# Minibinder interface with a Bacteroidaceae DUF3791 protein

The target is a DUF3791 domain-containing protein from Bacteroidaceae, possibly represented here by just one domain. Its binding site is helical, with aromatic and aliphatic side chains bordered by charged ones.

Target sequence: MLSDILMWNKVGRVVTLIAKRLNISPERALDLFYSSETSLRLHNADDYLYMMGDLYIVDELVSELRASESHS

Starting minibinder, 94 residues: SLEKAIEDVASAVRHLLKKDKAEKYVDLLRTSVETEDDLIDKVIYIAKESGMPKAAAMFEKIVRGEDGGVSLEVLVANAMILLKKIKDYEDANN

Backbone model:
Amino acid sequence: MLSDILMWNKVGRVVTLIAKRLNISPERALDLFYSSETSLRLHNADDYLYMMGDLYIVDELVSELRASESHS
Amino acid sequence: SLEKAIEDVASAVRHLLKKDKAEKYVDLLRTSVETEDDLIDKVIYIAKESGMPKAAAMFEKIVRGEDGGVSLEVLVANAMILLKKIKDYEDANN
């Protein structure tokens, strides 16, 4: 589990990368992130996700979003 | 650019904070920010006035860190995370 300040830094970097990857505003990227199961997994001490690099987490979110769009 | 960063933070303020206080903070951001340091100071001010001085101190450490700060994009993202924390705090206490 990351400390609060390390997690805050990681979320900031991940949200920035989401915005760049999807070519969307930072506000939209934040909303997508905090509404996602990926964000819940990132904050879960029993999940491995917090140990992974920023781009791995971005890839997880993008995969989650694609799965959601396929069911609509 | 700093102008885009100001507008991104102001938009988040309007979206996340209660309407009556949001308007004054949007005005503050649009009229009182000439530098990146100004933007940081105003976000810290908003957090302190909202009753979250510890979160404000953590935000400052993140964006003014030992390595000379962060990019404007990362600054905006971290400011928006702080604003989300303020919203969650107010929802939990009101």

Binder helix 4 meets target D4, I5 and W8, helix 1 meets target P26 and E27, and helix 5 spans the face from target K20 to W8 and Y34. All structures and changes in binding are computed, with none measured experimentally. Each mutant is built on and compared with the running best, initially the starting design, and replacements always refer to the binder.

## Helix 5 and its flanks

V74->S/I81->V is predicted to leave binding about the same. On helix 5, serine gives up the contact with target T16, while the shorter valine still reaches target W8 and V11. Modest trimming seems tolerated, but neither replacement is kept.

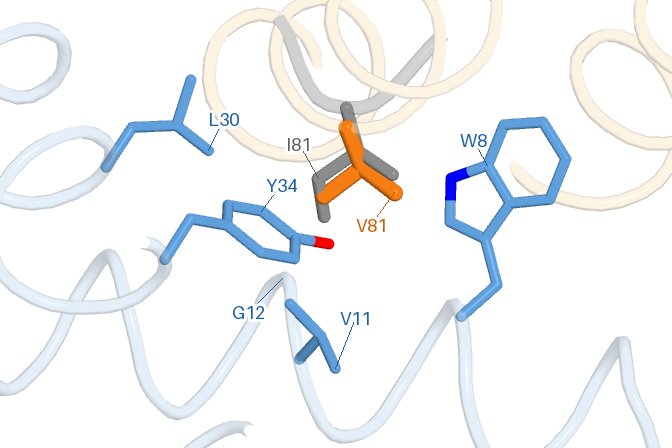
I81->V beside target W8, V11, G12, L30 and Y34, with the old side chain gray, the new one orange and target residues blue. Dashes in these pictures mark polar contacts in a single prediction; only those that persist from model to model count as bonds in the text.

S11->K is expected neither to help nor to hurt. This helix 1 serine hydrogen-bonds to target E27, whereas lysine only grazes it despite the complementary charge. Binder V74, V76 and M80 also shed contacts, while binder E73 picks up target T16.

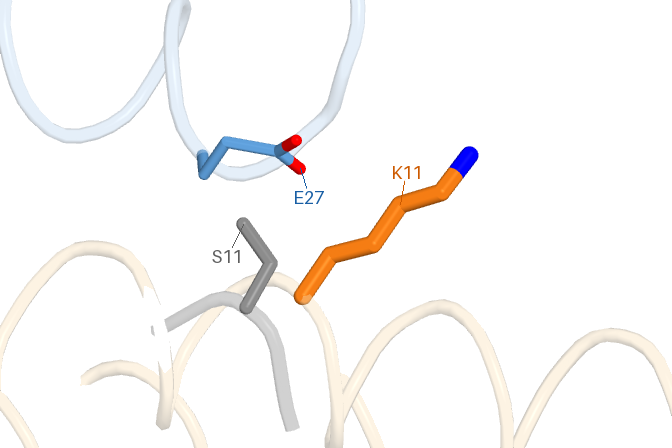
S11->K beside target E27.

M58->N makes little predicted difference. On helix 4, asparagine loses methionine's contact with target D4 but stays against I5 and W8, suggesting that a long hydrophobic side chain is dispensable here.

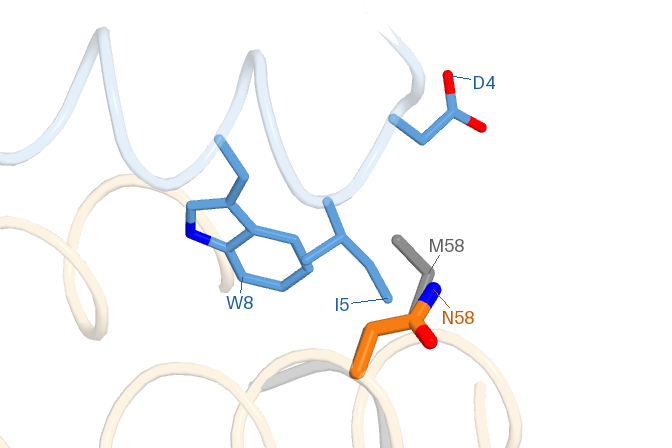
M58->N with target D4, I5 and W8.

N78->Y/M80->Y gives a large predicted loss. On helix 5, N78 lies at the fringe of target W8 and G12, and M80 rests against target P26, E27 and L30. The rings may crowd this face, but the mutant cannot be placed reliably and neither replacement can be singled out.

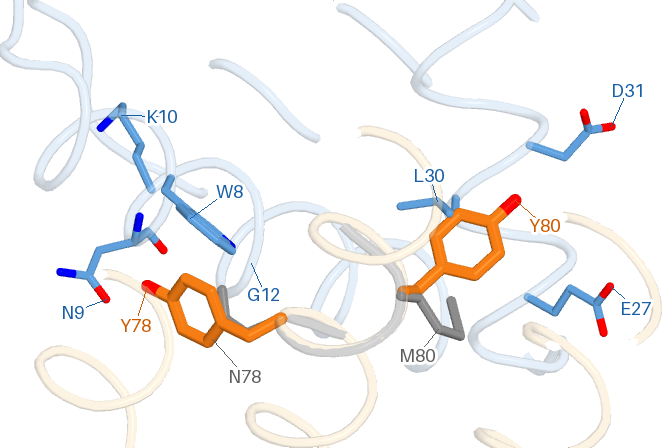
N78->Y/M80->Y laid onto the earlier design's pose, near target W8, N9, G12, E27 and L30.

K84->E is predicted to bind much more weakly. The helix 5 lysine lies against target Y34, and the mutant's binding arrangement is uncertain. Glutamate shortens the side chain and reverses its charge, which may suit neither the aromatic ring nor an acidic target helix.

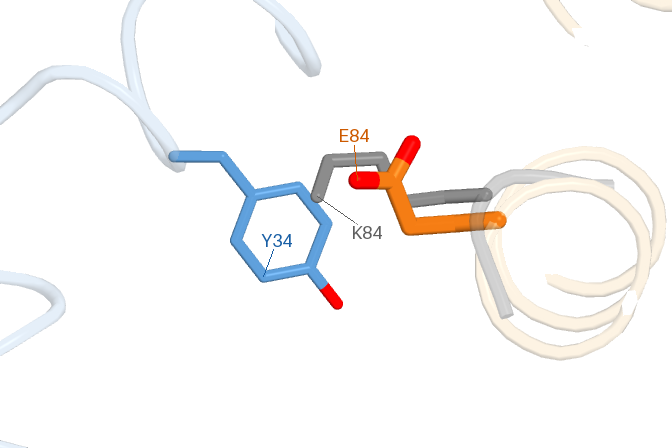
K84->E beside target Y34.

V74->N/A77->T/M80->H is expected to hurt greatly. The original helix 5 residues cover target T16, G12 and V15, and the P26 patch, respectively. No dependable model of the complex emerges. Crowding opposite target G12 is plausible, since glycine allows helices to approach closely, but so is a penalty for burying polar groups.

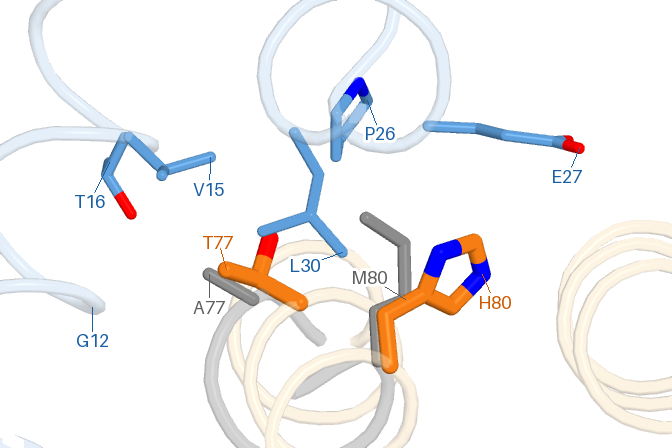
A77->T/M80->H with target G12, V15, T16, P26, E27 and L30.

## Around target W8 and N9

K85->Y is predicted to destabilize the complex. This helix 5 lysine leans on target W8, while the tyrosine mutant's placement is unresolved. A flexible chain may fit beside the indole more easily than a rigid ring.

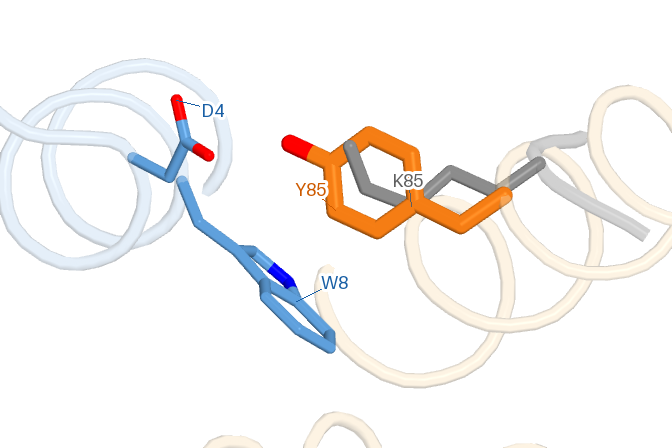
K85->Y near target D4 and W8.

With S11->N/K85->Q, predicted binding is essentially unchanged. Glutamine preserves the contact with target W8, suggesting that binder position 85 can do without a positive charge. Asparagine loses the hydrogen bond to target E27, and binder V74 and V76 lose their contacts, at no evident net cost.

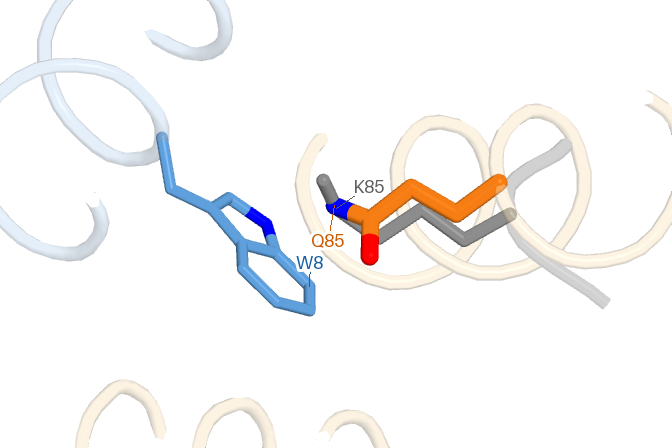
K85->Q beside target W8.

For M58->F/I81->Y, the predicted loss is large. Both original residues touch target W8, and binder I81 also meets target V11. Aromatic replacements could overfill this region, although without a trustworthy structure that remains an inference about the pair.

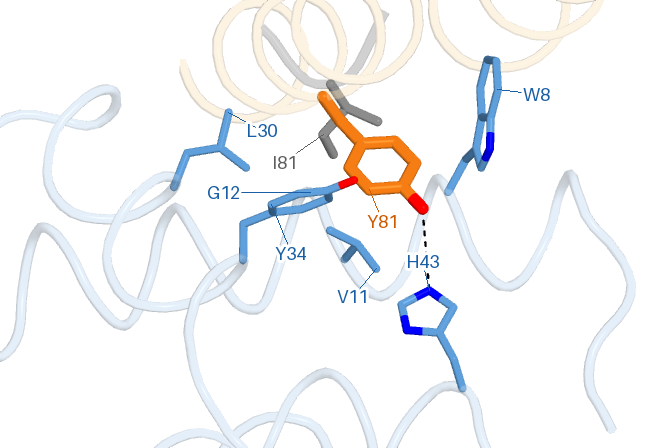
I81->Y among target W8, V11, G12, L30, Y34 and H43.

S11->E/I81->E is predicted to destabilize the complex severely. One carboxylate replaces a hydrogen-bond partner of target E27, and the other replaces a hydrocarbon against target W8 and V11. The new geometry is uncertain, but charge repulsion and charge burial could both contribute.

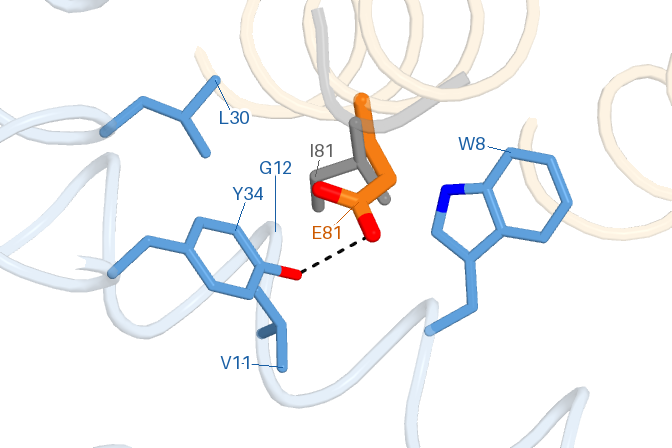
I81->E among target W8, V11, G12, L30 and Y34.

M58->Q/N78->R is predicted to bind much more tightly and becomes the running best. Where asparagine made only glancing contact, arginine extends along target W8, N9 and G12, with a backbone hydrogen bond to W8 and a hydrogen bond to N9. Glutamine retains target I5 and W8. The added contacts point toward arginine, though its effect is not isolated.

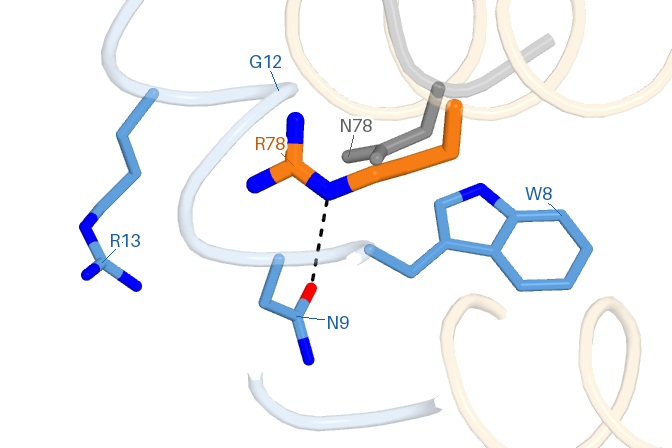
N78->R with target W8, N9, G12 and R13.

R78->N/M80->V brings a large predicted loss. Asparagine hydrogen-bonds to target W8 but lacks arginine's contacts with N9 and G12, and valine holds target E27 without P26 or L30. Binder H15 gains a hydrogen bond to target E27 as binder S11 loses its own, and the salt bridge from binder E73 to target K20 disappears. These scattered changes suggest that the binder sits differently.

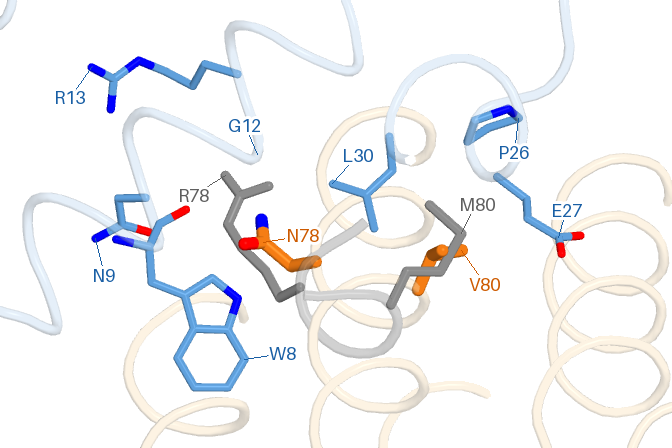
R78->N/M80->V with target W8, N9, G12, P26, E27 and L30.

## Helix 1, helix 4 and the surfaces between

L16->Y/D67->I/R78->N is expected to help, and all three replacements carry forward. On helix 1, leucine hardly reached target L30, whereas tyrosine rests on it and hydrogen-bonds to target D31, as binder H15 now does too. The loop isoleucine brushes target I5, L6 and N9, where aspartate had no lasting contact. Asparagine here maintains the hydrogen bonds with target W8 and N9, so arginine appears dispensable in this setting.

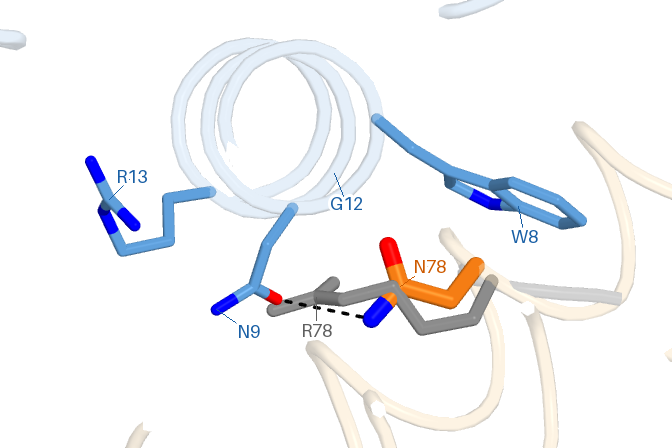
R78->N with target W8, N9, G12 and R13.

D8->E/F59->Y is predicted to bind far more weakly. Glutamate on helix 1 makes fuller contact with target P26, and tyrosine on helix 4 meets target W8 just as phenylalanine did. The contacts do not explain the loss, though a poorly accommodated hydroxyl is one possibility.

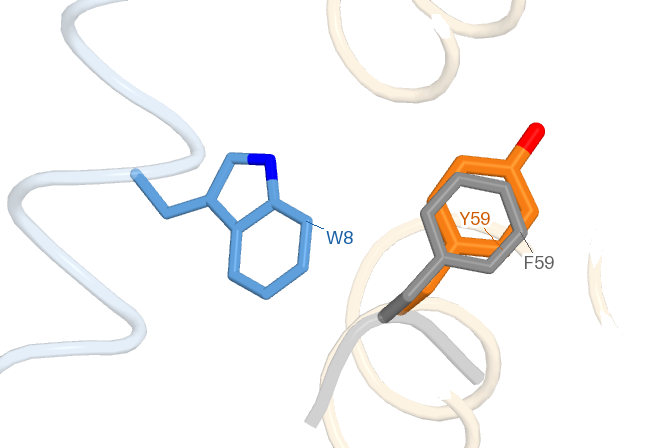
F59->Y beside target W8.

I62->Y/I67->M/K84->R is expected to hurt substantially. Binder I62 on helix 4 nestles against target I5, W8 and N9, loop residue I67 skims that area, and binder K84 meets target Y34. The mutant has no well-defined placement. Extra bulk at binder position 62 or 84 might disturb the fit.

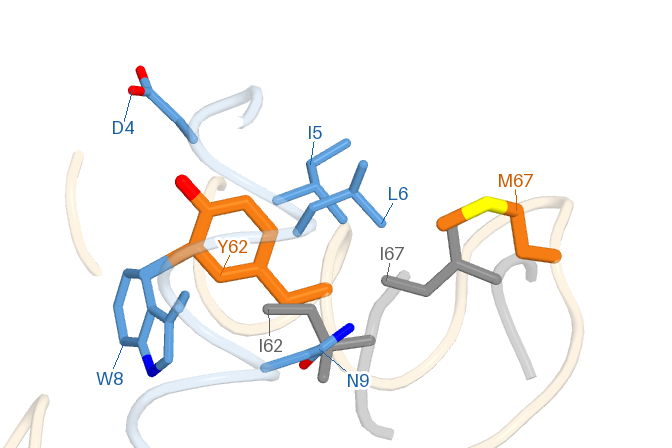
I62->Y/I67->M near target D4, I5, L6, W8 and N9.

K4->I has no appreciable predicted effect and is not retained. Neither side chain at this helix 1 position makes lasting contact with the target, so the added hydrophobic surface presumably goes unused.

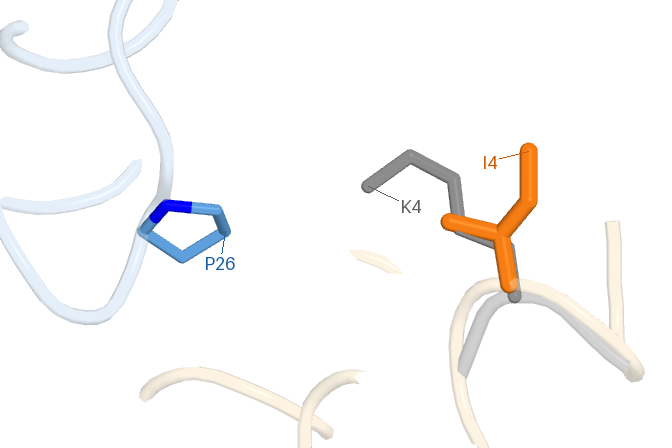
K4->I shown with target P26.

M80->V yields a predicted gain and joins the running best. Methionine here contacts target P26 and E27, and valine adds L30. Helix 1 also adjusts: binder D8 meets target P26, binder A12 meets target E27, and binder Y16 trades its contact with target L30 for a hydrogen bond to the E27 backbone. The smaller residue may let that helix settle closer. Its earlier appearance in a large predicted loss suggests that the benefit depends on binder Y16, I67 or both.

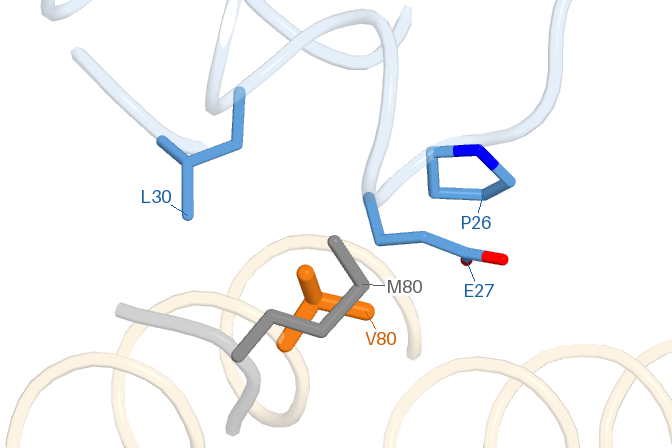
M80->V with target P26, E27 and L30.

F59->S/I62->N/L82->A is predicted to destabilize the complex strongly. Serine scarcely reaches target W8, asparagine keeps W8 but loses I5 and N9, and alanine on helix 5 still touches W8. Binder Q58 also loses target I5. Together, the replacements probably strip too much hydrophobic cover from the tryptophan.

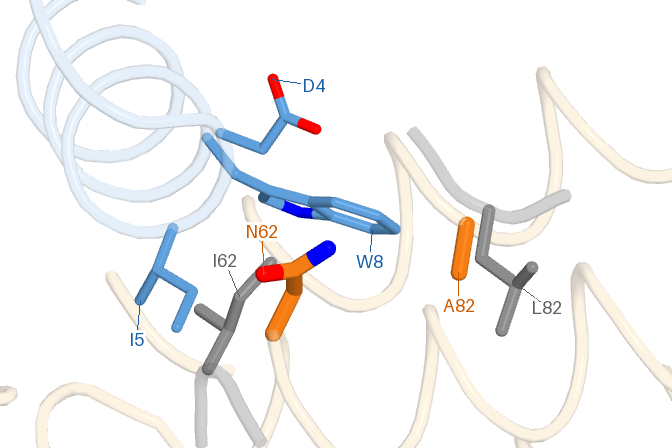
I62->N/L82->A near target D4, I5 and W8, with the old binder laid onto the new pose.

## The whole interface

The best design overall carries L16->Y/M58->Q/D67->I/M80->V, with binder position 78 back at asparagine. It is predicted to bind much more tightly than the start, and its interface is modelled with confidence.

Final sequence: SLEKAIEDVASAVRHYLKKDKAEKYVDLLRTSVETEDDLIDKVIYIAKESGMPKAAAQFEKIVRGEIGGVSLEVLVANAVILLKKIKDYEDANN

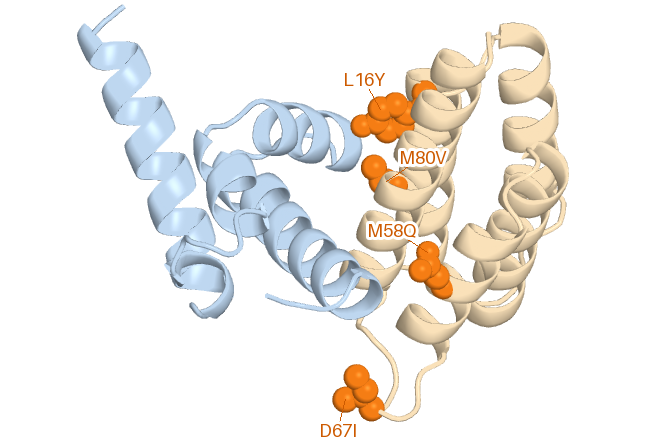
The final complex, with the target pale blue, the binder pale orange and side chains that differ from the start as orange spheres.

The predictions favor a hydrophobic enclosure for target W8, formed by binder F59, I62, I81 and L82 and edged by flexible residues such as Q58 and lysine or glutamine at 85. Binder position 78 suits a hydrogen-bonding partner for target W8 and N9, either arginine or asparagine depending on context. Small A77 opposite target G12 and K84 against target Y34 complete the center of the binding face.

Along target P26, E27, L30 and D31, the favored combination is compact binder V80 with hydrogen bonds from binder H15 and Y16. Binder positions 4, 11 and 74 tolerate some variation. The clearest replacements to avoid are glutamate at 84 and tyrosine at 85. Combined mutants also argue, less directly, against rings at 78 or 80, charge or extra bulk at 81, and tyrosine or small polar residues at 59 and 62.